# Swapping side chains on a nanobody against an ANTAR domain-containing protein

The target, from a bacterial ANTAR domain-containing protein: MTMSTDPAALAAEEKKLRRLGRAMDLAVALLWRINLTLDEARDVVSHAKSTALQLFPDKEETFDLIYGARFRRVLSEKYRLH

The starting nanobody: EVQLVESGGGVVQPGGSLRLSCAASGFTFSDYFMEWVRQAPGKGPEWVSSIDDDDDFKLYADSVKGRFTISRDNSKNTLYLQMNSLRPEDTALYYCARGPQAGDTNPKFYEDYSSQGTLVTVSS

The site was almost entirely helical. On the target, Ala23, Leu26, Ala27 and Leu30 formed a hydrophobic strip, with Arg19 and Arg22 at one end and Trp32 and Arg33 at the other. Target Asp25 lay beside the strip, and Val44, His47, Ala48 and Thr51 extended the surface.

Nothing here was measured in an experiment: all structures and binding effects are computational predictions. Each trial applied swaps to the current lead, meaning the best design up to that point. Swaps were always in the binder, and residues are numbered sequentially along each chain rather than by an antibody scheme.

Trial 1. The first swaps were Lys108→Arg and Phe109→Asn. The lysine had rested against target Trp32 and formed a salt bridge with target Glu77, while the phenylalanine had no stable partner. Predicted binding was essentially unchanged, so the starting design remained the current lead. The arginine kept the lysine's contacts and added a backbone hydrogen bond with target Arg33, which the asparagine only grazed. One positive side chain probably stood in for the other.

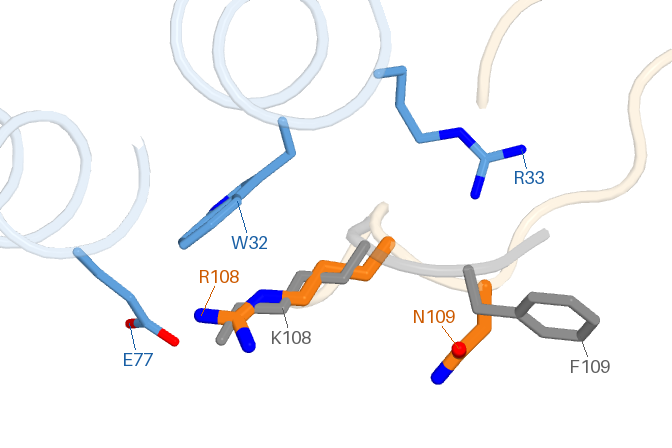
Lys108→Arg and Phe109→Asn near target Trp32, Arg33 and Glu77, with old side chains gray, new ones orange and target residues blue. These views use one predicted model apiece and draw its polar contacts as dashes; some don't hold up in repeat predictions, and the text doesn't count them.

Trial 2. Lys108→Arg, beside target Trp32 and Glu77, was next paired with Asp53→Gln, which replaced a residue that lay against target Arg22 in a salt bridge. The variant was predicted to bind more weakly and was dropped. It could not be placed reliably on the target, leaving no new contacts to explain the result.

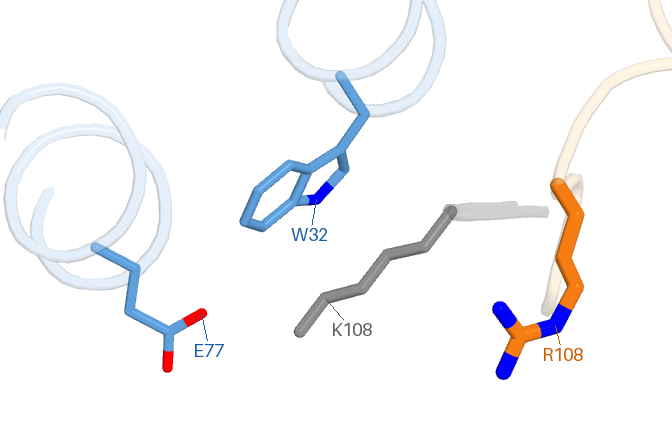
Lys108→Arg beside target Trp32 and Glu77.

Trial 3. Asp56→Arg replaced a salt-bridge partner of target Arg19 and Arg22, and Asp112→Ile replaced a residue that just brushed target Arg33. Together they were predicted to impair binding severely, and neither was kept. The binder's position was uncertain, but a positive charge facing those arginines would plausibly turn attraction into repulsion.

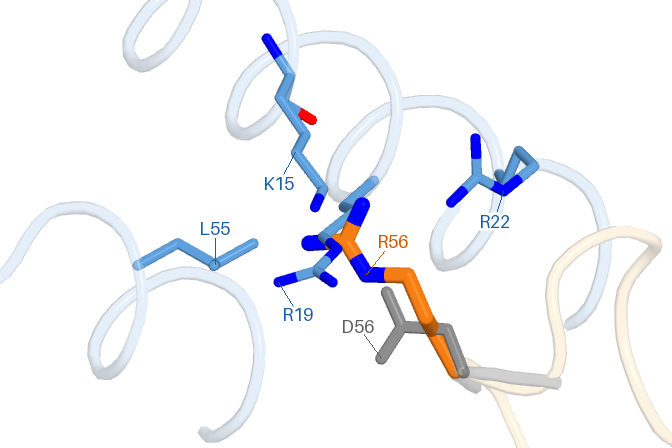
Asp56→Arg, overlaid on the earlier design's pose, with target Lys15, Arg19, Arg22 and Leu55.

Trial 4. Phe33→Lys and Ser50→Met both changed residues touching target Leu26; the phenylalanine also met target Asp25. The modelled interface deteriorated, and the current lead stood. No dependable binding geometry emerged, though long side chains, one of them charged, may have been hard to fit against the hydrophobic strip.

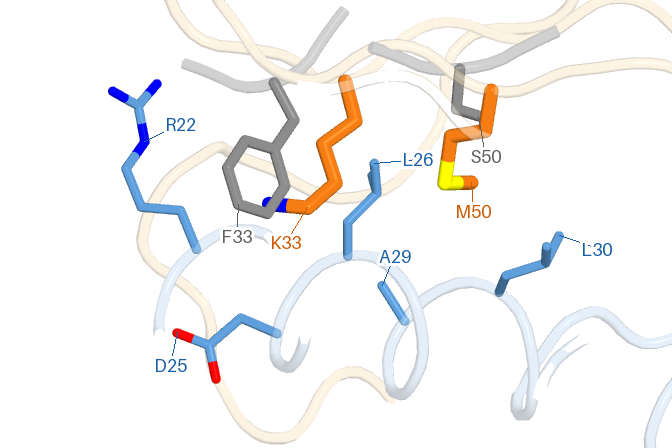
Phe33→Lys and Ser50→Met facing target Arg22, Asp25, Leu26, Ala29 and Leu30.

Trial 5. Lys108→Arg, again at the contact with target Trp32 and Glu77, came with Glu111→Pro, where the glutamate had no lasting contact. The modelled interface improved, and this variant became the current lead. The arginine preserved the lysine's interactions, and the proline lightly touched target Arg33. Binder Gly103 gained a backbone hydrogen bond to target Asp25, while binder Tyr110 lost its hydrogen bond to target Arg33. Proline restricts the backbone and may have favored a useful loop shape, but it was not tested alone.

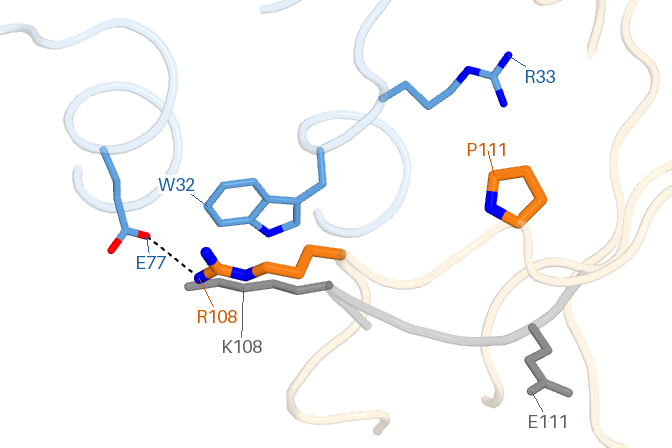
Lys108→Arg and Glu111→Pro with target Trp32, Arg33 and Glu77.

Trial 6. Asp53→Gln, at a salt bridge to target Arg22, was combined with Phe109→Asn, at a position without a steady partner. The pair was predicted to impair binding and was set aside. The glutamine made no stable contact, and the asparagine only skimmed target Ile34. Binder Phe33 and Tyr110 picked up contacts with target Ala29, but binder Phe57 left target His47 and binder Gly103 lost its hydrogen bond. Those losses may have outweighed the gains.

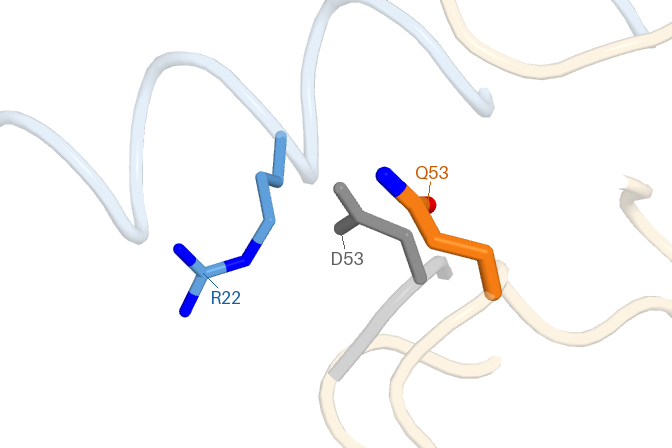
Asp53→Gln beside target Arg22.

Trial 7. Phe33→Ile replaced the ring lying on target Asp25 and Leu26, while Asp52→Asn neutralized a residue salt-bridged to target Arg22. This variant was predicted to bind much more weakly and was discarded. With no trustworthy pose, the lost charge and the fit of a branched side chain remained only possible causes.

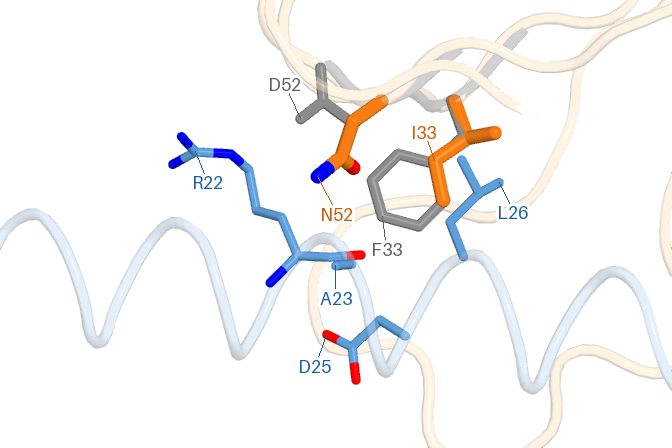
Phe33→Ile and Asp52→Asn, overlaid on the earlier design's pose, with target Arg22, Ala23, Asp25 and Leu26.

Trial 8. Phe33→Ser removed the same ring from target Asp25 and Leu26, and Asp53→Gln removed a charge paired with target Arg22. The modelled interface improved greatly, and both swaps entered the current lead. The serine still touched target Leu26, and the glutamine lay along target Arg22. Binder Asp52 now packed against target Ala23 and Leu26, binder Ser50 reached target Leu30, and binder Asp62 was no longer close to the like-charged target Asp43. A smaller residue at 33 probably let its neighbors settle onto the helix. Asp53→Gln had appeared earlier in unfavorable pairs, which pointed toward the serine without isolating it.

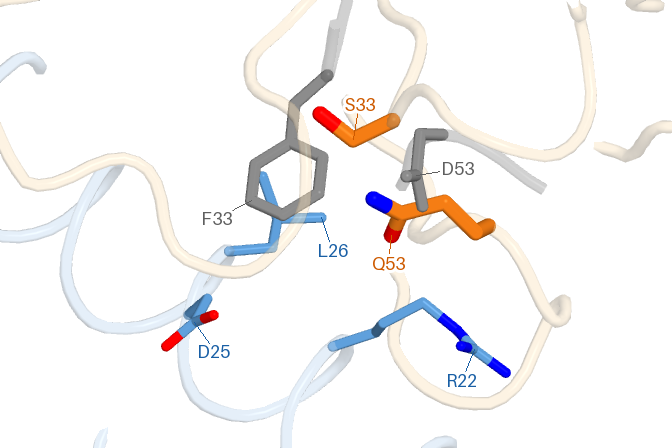
Phe33→Ser and Asp53→Gln with target Arg22, Asp25 and Leu26.

Trial 9. Ser33→Gly and Pro111→Leu altered residues resting on target Leu26 and Arg33, respectively. The resulting design was predicted to bind more weakly, so serine and proline stayed. Neither new residue held a contact, although binder Phe109 now met target Arg33. Lost packing and a more flexible backbone could both have contributed.

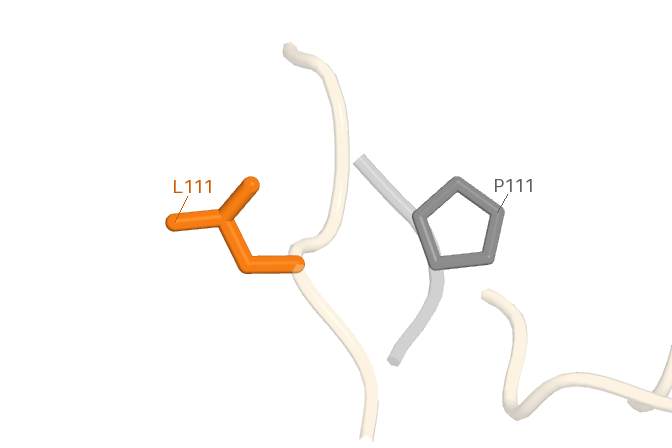
Pro111→Leu, with the old binder overlaid on the new pose and no target residue near enough to draw.

Trial 10. The swaps were Asp54→Asn and Lys58→Glu. The aspartate had touched target Arg19 and formed a salt bridge with target Arg22; the lysine had made a backbone hydrogen bond with target His47. The modelled interface deteriorated sharply, and both were rejected. The hydrogen bond survived, and the asparagine touched target Arg22 without a salt bridge. Losing that charge pairing was a likely cause, though the charge reversal at 58 may also have mattered.

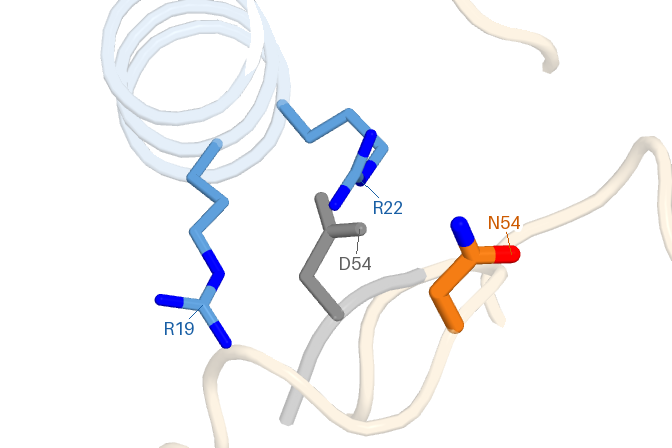
Asp54→Asn beside target Arg19 and Arg22.

Trial 11. Ser50→Arg changed a residue sitting on target Leu26 and Leu30, and Ala102→Pro changed one against target Arg22. These swaps were predicted to impair binding heavily and went no further. No convincing pose was found. A large, charged arginine probably suited the leucines poorly, and the proline may have strained its loop.

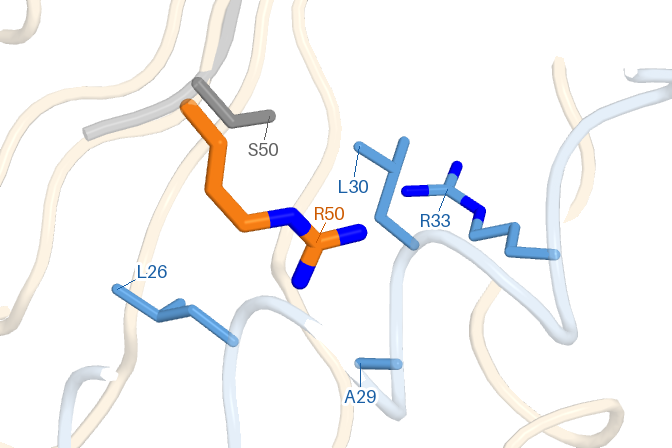
Ser50→Arg facing target Leu26, Ala29, Leu30 and Arg33.

Trial 12. Ser33→Glu and Ile51→Thr both lay near target Leu26, which the serine packed against and the isoleucine scarcely reached. The variant was predicted to bind far more weakly, leaving the current lead in place. Its placement was unresolved, but glutamate would be expected to sit badly near a leucine and the negatively charged target Asp25.

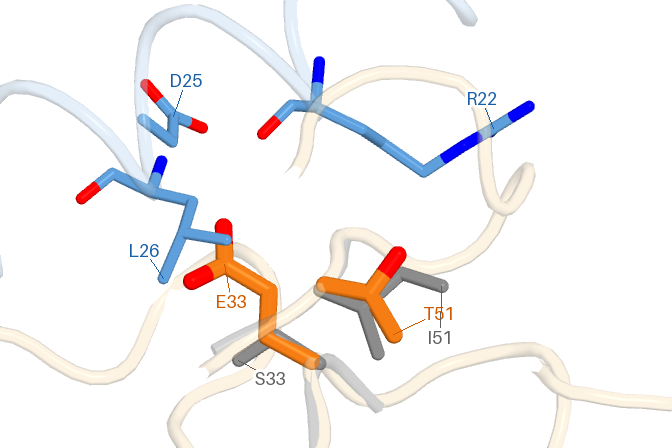
Ser33→Glu and Ile51→Thr, overlaid on the earlier design's pose, with target Arg22, Asp25 and Leu26.

Trial 13. Asp52→Trp and Asp56→Tyr put aromatic rings where the first aspartate had touched target Ala23 and Leu26 and the second had formed a salt bridge with target Arg19. The modelled interface deteriorated badly, and the pair was dropped. New contacts could not be assigned with confidence. Crowding at the helix and less negative charge near the target's arginines were plausible reasons.

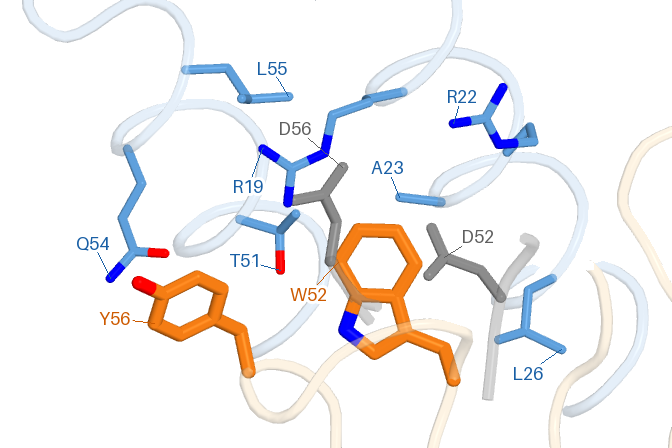
Asp52→Trp and Asp56→Tyr among target residues including Arg19, Arg22, Ala23 and Leu26.

Trial 14. Ser33→Ile enlarged a residue touching target Leu26, while Asp104→Asn changed one with no consistent contact. The combination was predicted to impair binding greatly and was not kept. Isoleucine still reached the leucine, but the pose shifted: binder Ser50 and Asp52 came off target Leu26, and binder Asp62 again approached target Asp43. Extra bulk at 33 seemed to undo the close fit of trial 8.

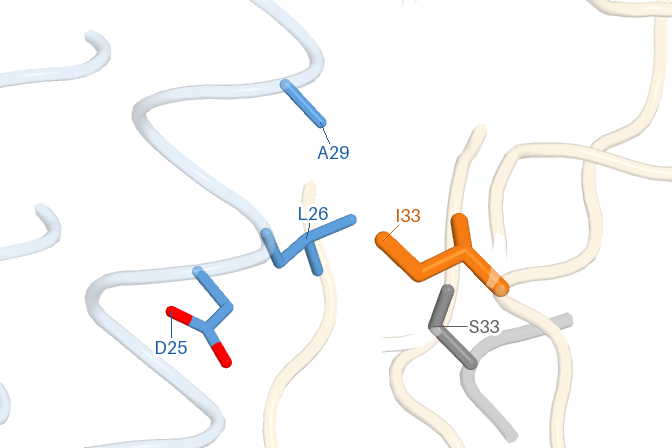
Ser33→Ile with target Asp25, Leu26 and Ala29.

Trial 15. Ala102→Ser and Phe109→Asn replaced an alanine resting on target Arg22 and a ring in glancing contact with target Arg33. Predicted binding stayed about level, and the current lead was retained. The serine kept the alanine's contact and added a hydrogen bond to target Asp25, while the asparagine found no regular partner. The new bond may have merely replaced bonds to water.

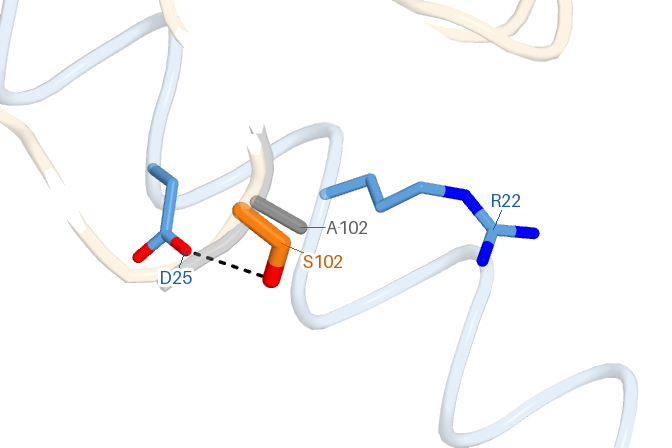
Ala102→Ser beside target Arg22 and Asp25.

Trial 16. Gln53→Asp restored the original residue at a contact with target Arg22, and Pro111→Phe replaced the proline lying against target Arg33. This design was predicted to bind much more weakly and was set aside. It had no reliable pose to explain why. Losing the proline's rigidity would fit trial 9, but the effects of the two swaps could not be separated.

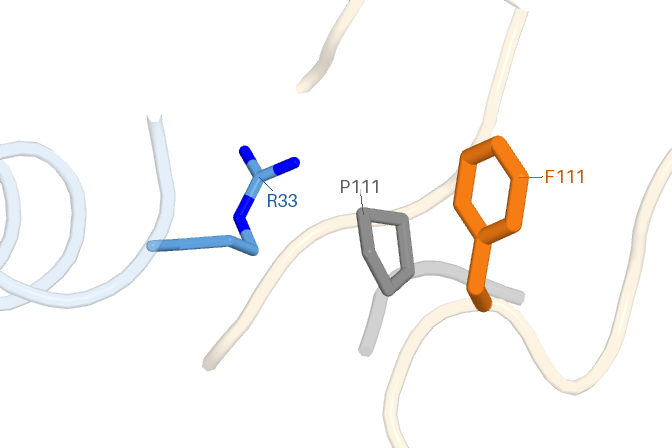
Pro111→Phe, overlaid on the earlier design's pose, with target Arg33.

Trial 17. Ser33→Tyr and Ala102→His introduced rings where small residues had met target Leu26 and Arg22, respectively. The modelled interface deteriorated steeply, and neither swap was carried forward. Tyrosine touched the leucine, but histidine held no contact. Binder Ser50 lost target Leu30, and binder Asp52 lost target Ala23 and Leu26. As in trial 14, a large residue at 33 appeared to hold its neighbors off the helix.

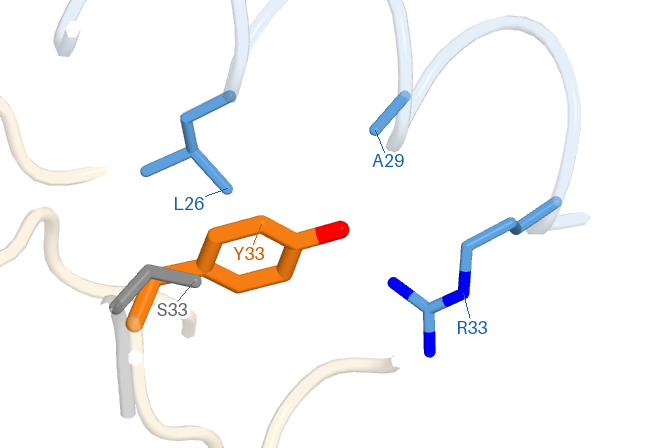
Ser33→Tyr with target Leu26, Ala29 and Arg33.

Trial 18. Asp54→Glu lengthened the acid beside target Arg19 and Arg22, and Phe57→Ile replaced a ring nestled among target Ala23, Leu26, Ala27, His47, Ala48 and Thr51. The variant was predicted to bind far more weakly and was rejected. In a shifted pose, the glutamate kept the salt bridge to target Arg22, but the isoleucine reached only target Arg19, Ala23 and Leu26. It probably could not span the two helices as the ring had, although the longer acid may have contributed to the shift.

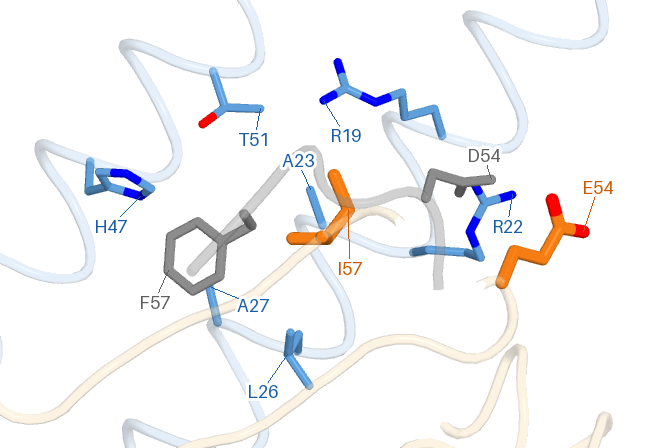
Phe57→Ile and Asp54→Glu with target Arg19, Arg22, Ala23, Leu26, Ala27, His47 and Thr51.

The best design overall came from trial 8 and carried Phe33→Ser, Asp53→Gln, Lys108→Arg and Glu111→Pro. It was predicted to bind much more tightly than the starting nanobody, with a confidently modelled interface.

Its sequence: EVQLVESGGGVVQPGGSLRLSCAASGFTFSDYSMEWVRQAPGKGPEWVSSIDQDDDFKLYADSVKGRFTISRDNSKNTLYLQMNSLRPEDTALYYCARGPQAGDTNPRFYPDYSSQGTLVTVSS

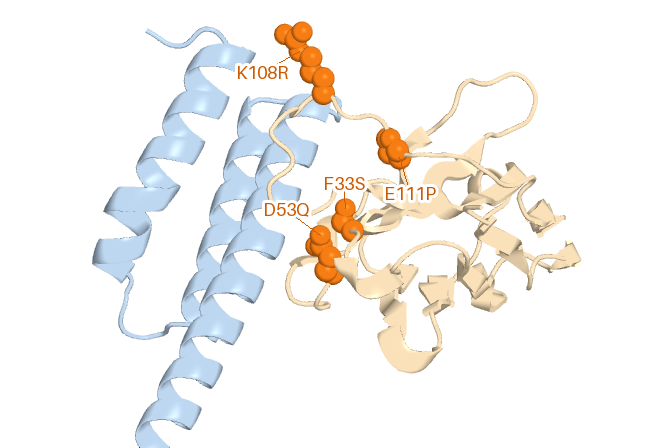
The final complex, with the target pale blue, the binder pale orange and side chains that differ from the start shown as orange spheres.

What this target wants has to be inferred, since every swap came in a pair. Over the hydrophobic strip, the predictions favored compact residues: binder Ser33, Ser50 and Asp52 all sat against target Leu26. Larger hydrophobic residues lay around them. Binder Phe57 spanned the helices, binder Trp47 covered target Leu30 and Ile34, and binder Leu59 met target Leu30 and Val44, though the last two were never swapped.

At the ends of the strip, the favored design matched arginines with acids: binder Asp54 with target Arg22, binder Asp56 with target Arg19, and binder Glu35 with target Arg33. A neutral glutamine served at binder position 53 alongside Ser33. The predictions also favored proline at binder position 111, against target Arg33, whereas binder Arg108 showed no clear benefit of its own.

The predictions argued against bulk or charge at binder positions 33 and 50, and more tentatively against trimming 33 to glycine. They also disfavored designs that put a large ring at 52, removed the negative charge at 54 or 56, or gave up the aromatic ring at 57 or the proline at 111.